Interviewer: What is the target, and where is the site?

Designer: It is a family 32 glycosyltransferase from Klebsiella pneumoniae. The site spans a helix face, a neighbouring strand and nearby loops.

Interviewer: The target sequence is: MIPKIIHCIWLGGRELPALERKCIESWSIYNPDYKVIIWDEKNLVINDPEYNSAYEKKQWAYCADLARMKILYEYGGFYLDTDMEAIASFDNLLSYSFFAGKEDDEMINGAILGAEKDMNLYFLFMKK

The starting binder, a nanobody, is: EVQLVESGGGLVQAGGSLRLSCVASGIDLDRFNMAWYRQPPGNERDWVATIANDITFYADSVKGRFTVSRDNAKNTLYLQMNSLEPEDTATYYCWDSLYSIWGQGTLVTVSS

Computed backbone of the complex, before any changes:
């Protein structure tokens, strides 16, 4: 089962803006028994030259794409971009081993992912 | 109203121990990241430790000496500080990651 953990990544050192704060609040409102982890430079340790290069160039979206794979591998749970608002509980998704949002039949939306821990998610990069 | 109130600071000899407490009201401590920061005299506020879910993270300068924990029944965050050094002298603050709310701080003085 997918663990009741919601991950997001916020890099760059600024406080969460009001819109992102409201989105994150919505996750807790609709999923009151889930834990939320907001990853930043303090609690995110990535020993990967590609990640380090992206971080030095302030490519925050690319950093998030790389880091979310490692986070979901290590802990499992759901990953959400900070601009995603929840409108319902994720409880119906817990029985999957993996879940991804879709924009159409041939594309995977990386803005929401769910996985059991220890899953290899490299196929997400192959569809980009 | 969201409030964070720290306590447990004081004067301690080098090598000693203290436990800091942070009591929260208006938020539930176990849903989002909670952290300890410290501000040494005349310096900027530095990150010390974070607890998120049951996962803990520590600054290199405090690893192995400090332990962050929480008691959900009391809605209280703790920082256990062991093997204290004069360099640990600072005002210690707890912090909520979602609202960026700070407590008033509690002063820890470590004498040599």
């Amino acid at each position: 089962m997918i663990p009741k953990i919601i991950h997001c990544i916020w890099l760059g050192g600024r406080e969460l803006p009001a819109l992102e704060r409201k989105c994150i609040e919505s996750w807790s409102i609709y999923n009151p028994d889930y834990k939320v982890i907001i990853w930043d430079e303090k609690n995110l340790v990535i020993n990967d030259p590609e990640y380090n290069s992206a971080y030095e160039k302030k490519q925050w979206a690319y950093c998030a794409d790389l880091a979310r794979m490692k986070i979901l591998y290590e802990y499992g749970g759901f990953y959400l971009d900070t601009d995603m608002e929840a409108i319902a509980s994720f409880d119906n998704l817990l029985s999957y081993s993996f879940f991804a949002g879709k924009e159409d039949d041939e594309m995977i939306n990386g803005a929401i992912l769910g996985a059991e821990k220890d899953m290899n998610l490299y196929f997400l990069f192959m569809k980009k | 109203e969201v409030q964070l109130v720290e306590s447990g600071g004081g004067l301690v000899q080098a090598g000693g121990s203290l436990r800091l407490s942070c009591v929260a009201s208006g938020i539930d401590l176990d849903r989002f990241n909670m952290a300890w920061y410290r501000q040494p005299p005349g310096n900027e506020r530095d990150w010390v430790a974070t607890i998120a879910n049951d996962i803990t993270f520590y600054a290199d300068s405090v690893k192995g000496r400090f332990t962050v924990s929480r008691d959900n029944a009391k809605n209280t965050l703790y920082l256990q500080m062991n093997s204290l050094e004069p360099e640990d002298t600072a005002t210690y603050y707890c912090w909520d990651s979602l609202y960026s709310i700070w407590g008033q701080g509690t002063l820890v003085t470590v004498s040599s």

How should I read the results?

Designer: Every structure and every change in binding here is computed, not measured. Each design is compared with the parent, the best design so far. Numbering is sequential along each chain and follows no antibody scheme.

Interviewer: Does R31Y with I55W render the binder less effective at binding the target?

Designer: In the binder's CDR1 loop, Arg31 hydrogen-bonds to the target's Ser28 and the backbone of Pro32 and Val36. In CDR2, Ile55 touches target Tyr75. Yes, the pair is predicted to be less effective, and no reliable pose emerges. Losing arginine's side-chain hydrogen bonds may matter, but either substitution could be responsible.

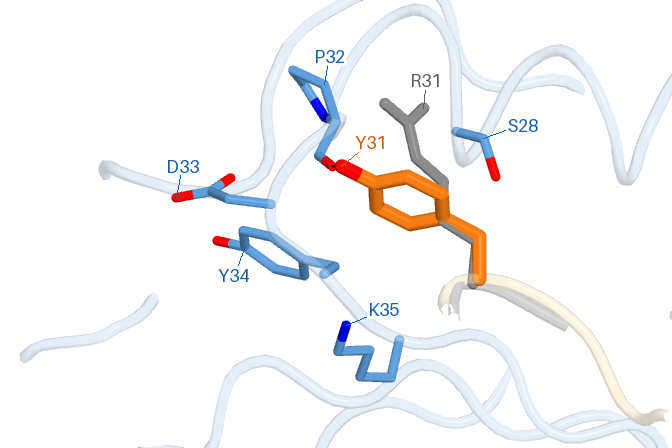
R31Y near target Ser28, Pro32 and Lys35, with the old side chain gray, the new one orange and target residues blue. Here and below, any dashes link polar atoms that lie close in one sampled model; the text follows the consensus of the predictions, so the two can differ.

Interviewer: Explain what A52V does to binding.

Designer: Ala52 in CDR2 rests against target Ile37. Valine greatly impairs predicted binding and leaves the binder's placement uncertain. There may be no room for a branched side chain.

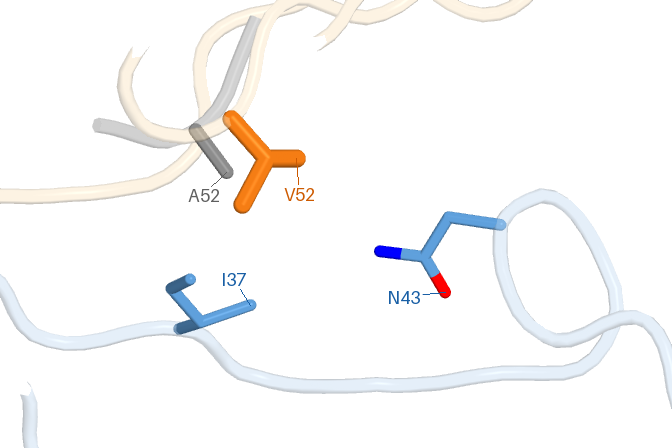
A52V beside target Ile37 and Asn43.

Interviewer: Say whether D30T with Y99H hurts or helps.

Designer: Asp30 in CDR1 makes a salt bridge and a backbone hydrogen bond with target Lys35. Tyr99 in CDR3 lies against target Arg21 and Glu25, hydrogen-bonding to the latter. The pair hurts predicted binding, with no dependable pose. Threonine cannot keep the salt bridge, though that is only one possible cause.

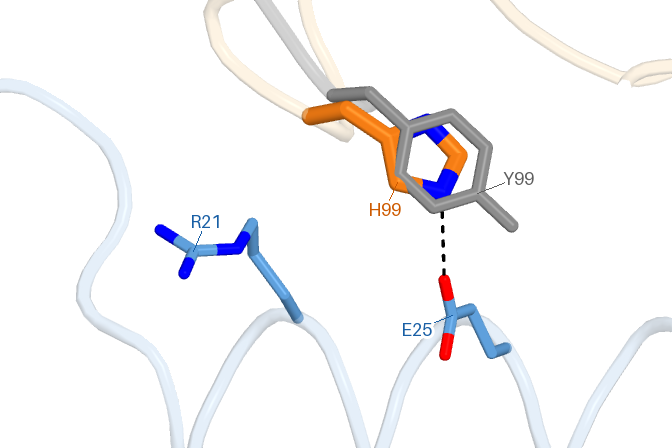
Y99H with target Arg21 and Glu25.

Interviewer: How would I55L change the interaction?

Designer: Ile55 contacts target Tyr75. Leucine is expected to strengthen the interaction, and this design becomes the parent. Leu55 keeps Tyr75 and also reaches target Trp39, probably because branching farther from the backbone fits these aromatic rings better.

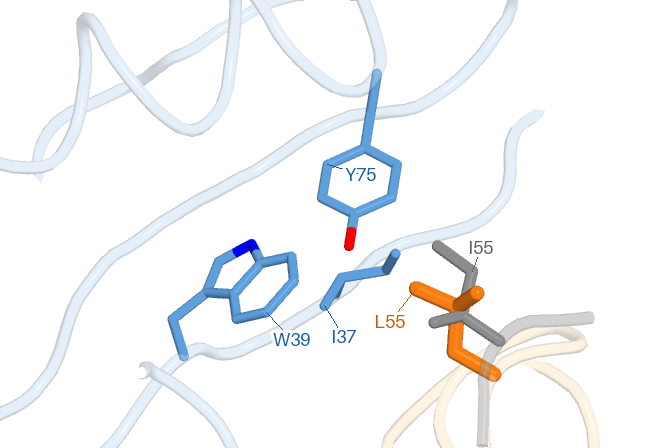
I55L among target Ile37, Trp39 and Tyr75.

Interviewer: Does S97H with Y99K make the binder less effective?

Designer: Ser97 in CDR3 only grazes target Leu16 and Ile38, while Tyr99 meets Arg21 and Glu25. No, it is predicted to be more effective, and both substitutions are kept. His97 packs against Ile38, Lys99 forms a salt bridge with Glu25, and the binder's Leu98 gains contact with Glu25 too. Fuller packing and charge pairing could both contribute.

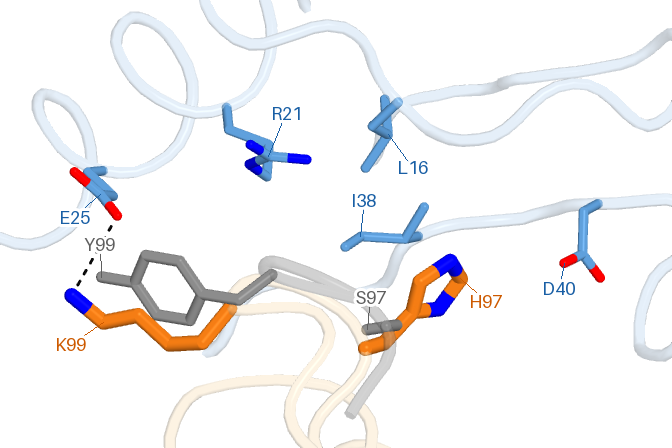
S97H and Y99K near target Leu16, Arg21, Glu25 and Ile38.

Interviewer: What does L98F do to binding?

Designer: Leu98 in CDR3 sits against Arg21, Ile24 and Glu25 on the target helix. Phenylalanine severely impairs modelled binding. It touches the same residues, so the contacts alone don't explain the loss.

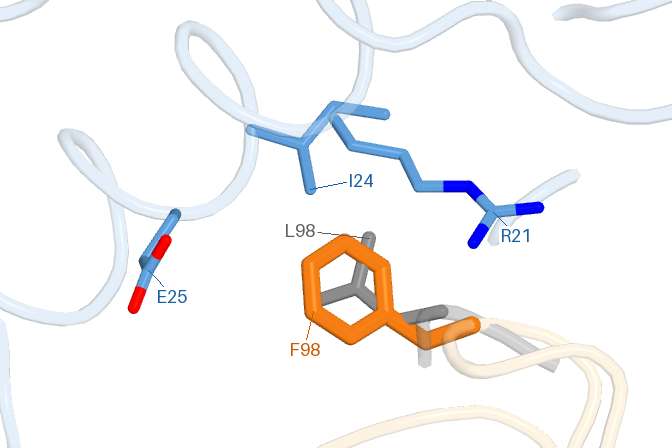
L98F against target Arg21, Ile24 and Glu25.

Interviewer: Does F57L with L98R hurt or help?

Designer: Phe57 in CDR2 leans on target Trp39 and Asn43, and Leu98 on the helix. The pair hurts badly in the prediction, and the pose is unresolved. Losing an aromatic ring or putting a positive charge near target Arg21 might each be costly.

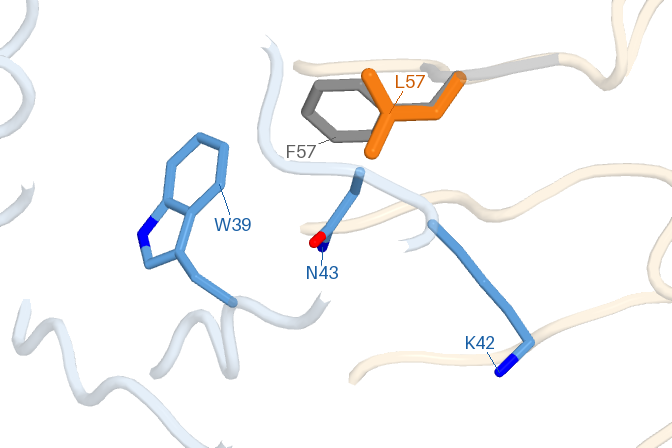
F57L laid onto the parent's pose, near target Trp39, Lys42 and Asn43.

Interviewer: How would N33D change the interaction?

Designer: Asn33 in CDR1 touches target Ile38 and hydrogen-bonds to its backbone. Aspartate is predicted to weaken the interaction greatly. Both contacts persist, so they offer no explanation. Perhaps a negative charge is costly where the interface shields it from water.

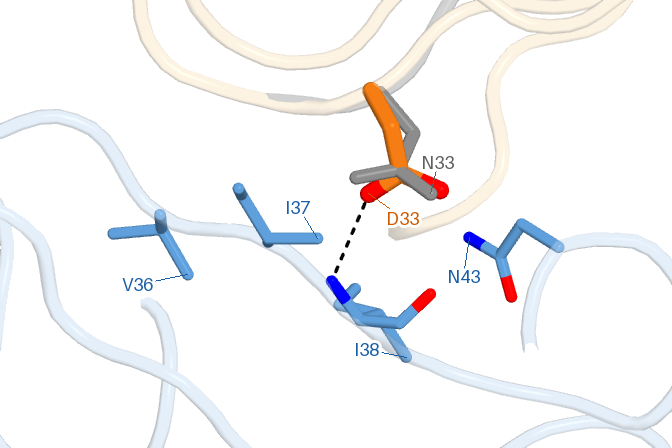
N33D alongside target Val36, Ile37 and Ile38.

Interviewer: Does A52P render the binder less effective?

Designer: Ala52 has its methyl group against target Ile37. Yes, far less effective by prediction, with no trustworthy pose. Proline constrains the backbone, but since valine also fares poorly, limited space may be the common cause.

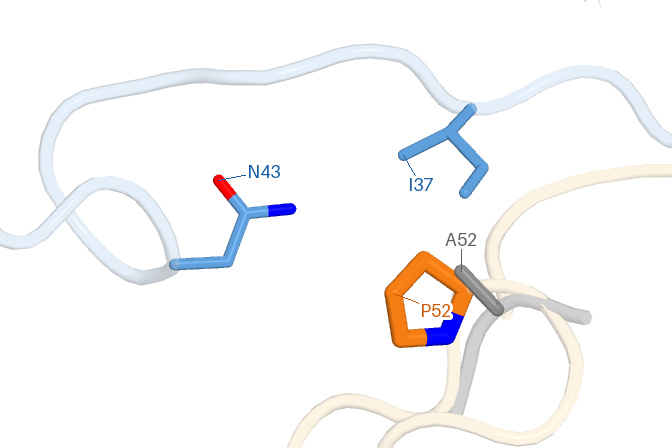
A52P near target Ile37 and Asn43.

Interviewer: Explain what F32Y with F57Y does to binding.

Designer: Phe32 in CDR1 nestles against target Ile24, Ser28 and Val36, and Phe57 against Trp39 and Asn43. The pair sharply impairs computed binding, and the new contacts cannot be placed. Each ring gains a hydroxyl that may lack room or a partner, but neither can be singled out.

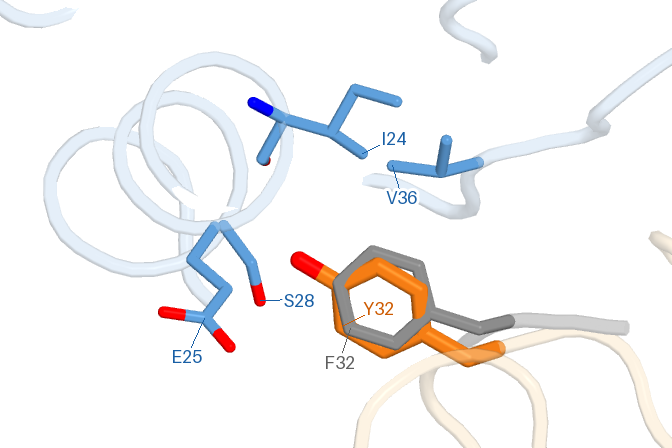
F32Y laid onto the parent's pose, among target Ile24, Ser28 and Val36.

Interviewer: Say whether H97S hurts or helps.

Designer: His97 rests on target Ile38. Going back to serine hurts predicted binding. Ser97 again only brushes Leu16 and Ile38. Because the binder keeps Lys99, this suggests histidine contributes in its own right, probably through packing.

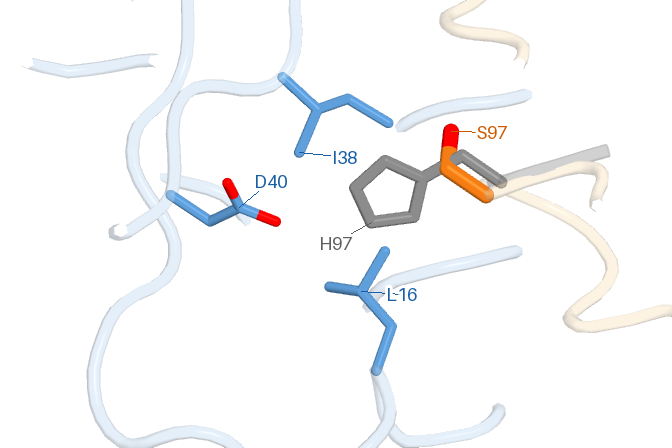
H97S with target Leu16, Ile38 and Asp40.

Interviewer: How would L55G change the interaction?

Designer: Leu55 spans target Trp39 and Tyr75. Glycine is expected to weaken the interaction greatly, and no convincing pose remains. It removes the hydrophobic side chain and may also loosen the loop.

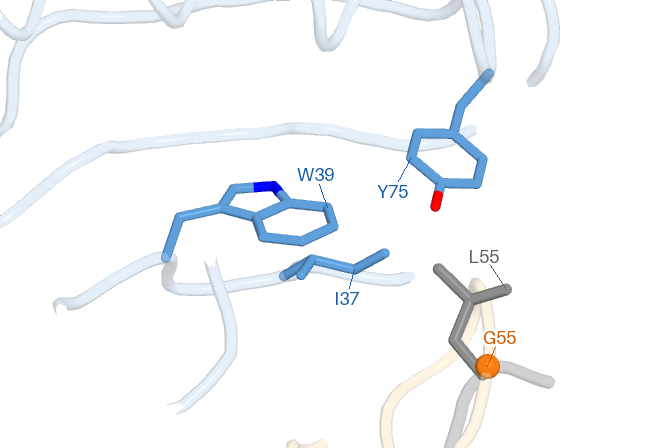
L55G laid onto the parent's pose, near target Ile37, Trp39 and Tyr75.

Interviewer: Does F32W make the binder less effective?

Designer: Phe32 contacts target Ile24, Ser28 and Val36. No, it is predicted to be far more effective, and this design becomes the parent. Trp32 packs against just Ser28, while the binder's Lys99 adds packing against target Glu25. Those contacts don't readily explain so large a gain. The bigger ring may subtly change how the loops sit.

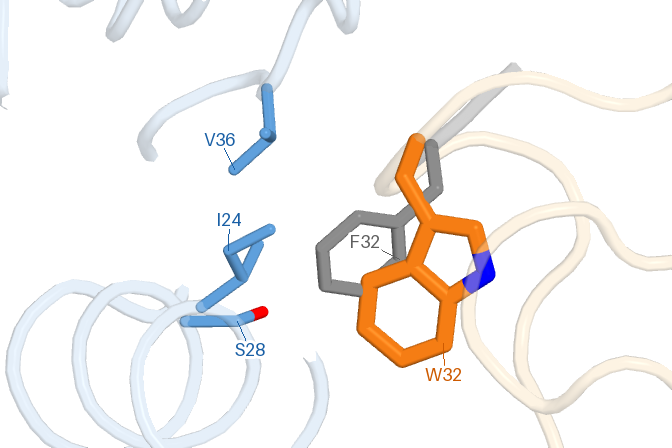
F32W among target Ile24, Ser28 and Val36.

Interviewer: Explain what F57A does to binding.

Designer: Phe57 still lies against target Trp39 and Asn43. Alanine greatly impairs predicted binding. The binder adopts a different pose, with Ala57 touching target Pro32, which suggests the ring helps hold the parent's orientation.

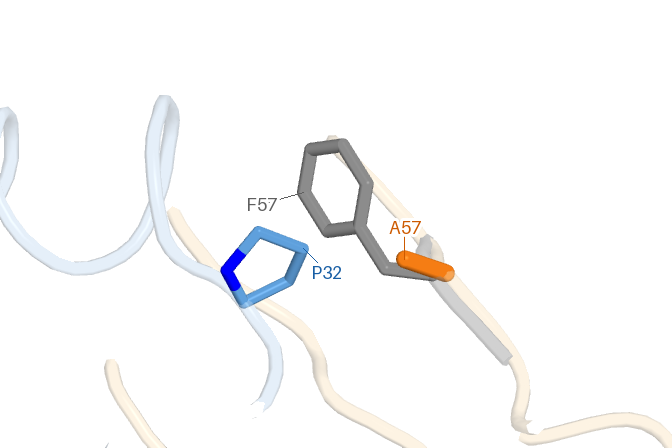
F57A near target Pro32, with the old binder laid onto the new pose.

Interviewer: Does F57E with L98N hurt or help?

Designer: Phe57 meets target Trp39 and Asn43, while Leu98 now touches target Ile38 as well as Arg21, Ile24 and Glu25. The pair hurts modelled binding severely and gives no settled pose. Polar replacements probably sacrifice hydrophobic packing, though their separate effects are unknown.

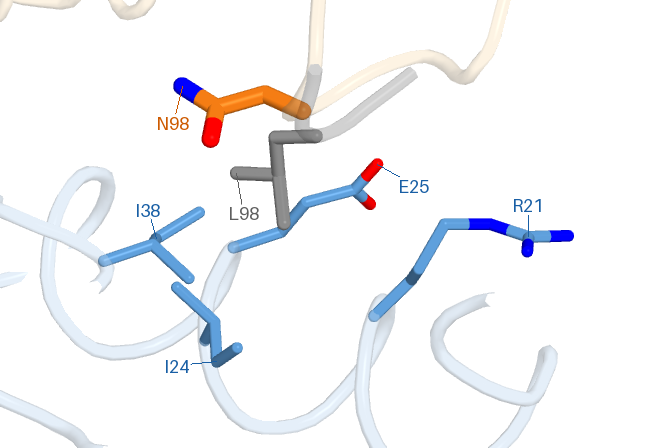
L98N laid onto the parent's pose, beside target Arg21, Ile24, Glu25 and Ile38.

Interviewer: How would F57I change the interaction?

Designer: It replaces the ring that contacts target Trp39 and Asn43. The prediction is a much weaker interaction, without a reliable placement. Hydrophobicity alone seems insufficient here, and phenylalanine's flat shape may matter.

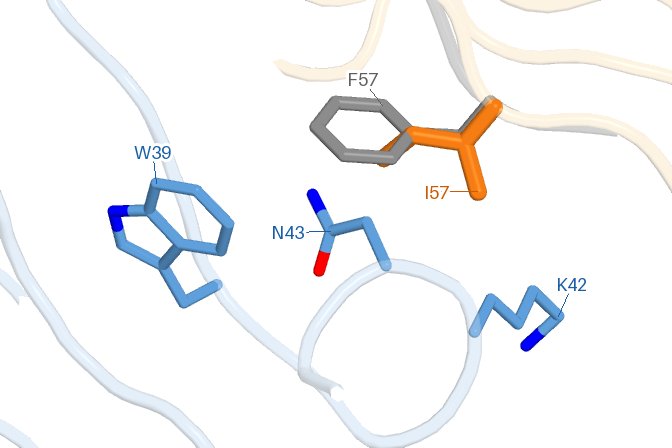
F57I laid onto the parent's pose, near target Trp39, Lys42 and Asn43.

Interviewer: Which design is best overall?

Designer: The one carrying F32W, I55L, S97H and Y99K. It is predicted to bind far better than the start, and its interface is modelled with confidence. Its sequence is: EVQLVESGGGLVQAGGSLRLSCVASGIDLDRWNMAWYRQPPGNERDWVATIANDLTFYADSVKGRFTVSRDNAKNTLYLQMNSLEPEDTATYYCWDHLKSIWGQGTLVTVSS

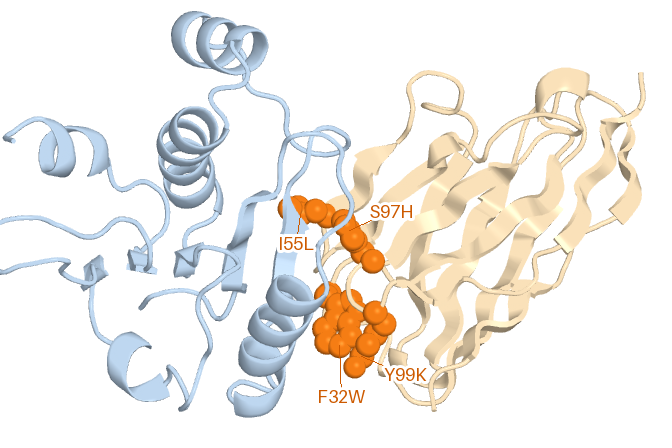
The whole final complex, with the target pale blue, the binder pale orange and side chains that differ from the start as orange spheres.

Interviewer: What does this target want from a binder?

Designer: Along the target helix, the predictions favor tryptophan at binder position 32 against Ser28, and leucine at 98 across Arg21, Ile24 and Glu25. Lysine at 99 pairs with Glu25, though its own benefit is never isolated.

Along the target strand, they favor a small alanine at 52 against Ile37, and neutral asparagine at 33 and histidine at 97 against Ile38. Around target Trp39, they favor leucine at 55 and phenylalanine at 57. The binder's Asp30 and Arg31 retain polar contacts with target Lys35, Ser28 and the nearby backbone.

The predictions argue against valine or proline at 52, a negative charge at 33, glycine at 55, phenylalanine at 98 and giving up the ring at 57. Even conservative substitutions can be costly here, so shape seems to count as much as chemical class.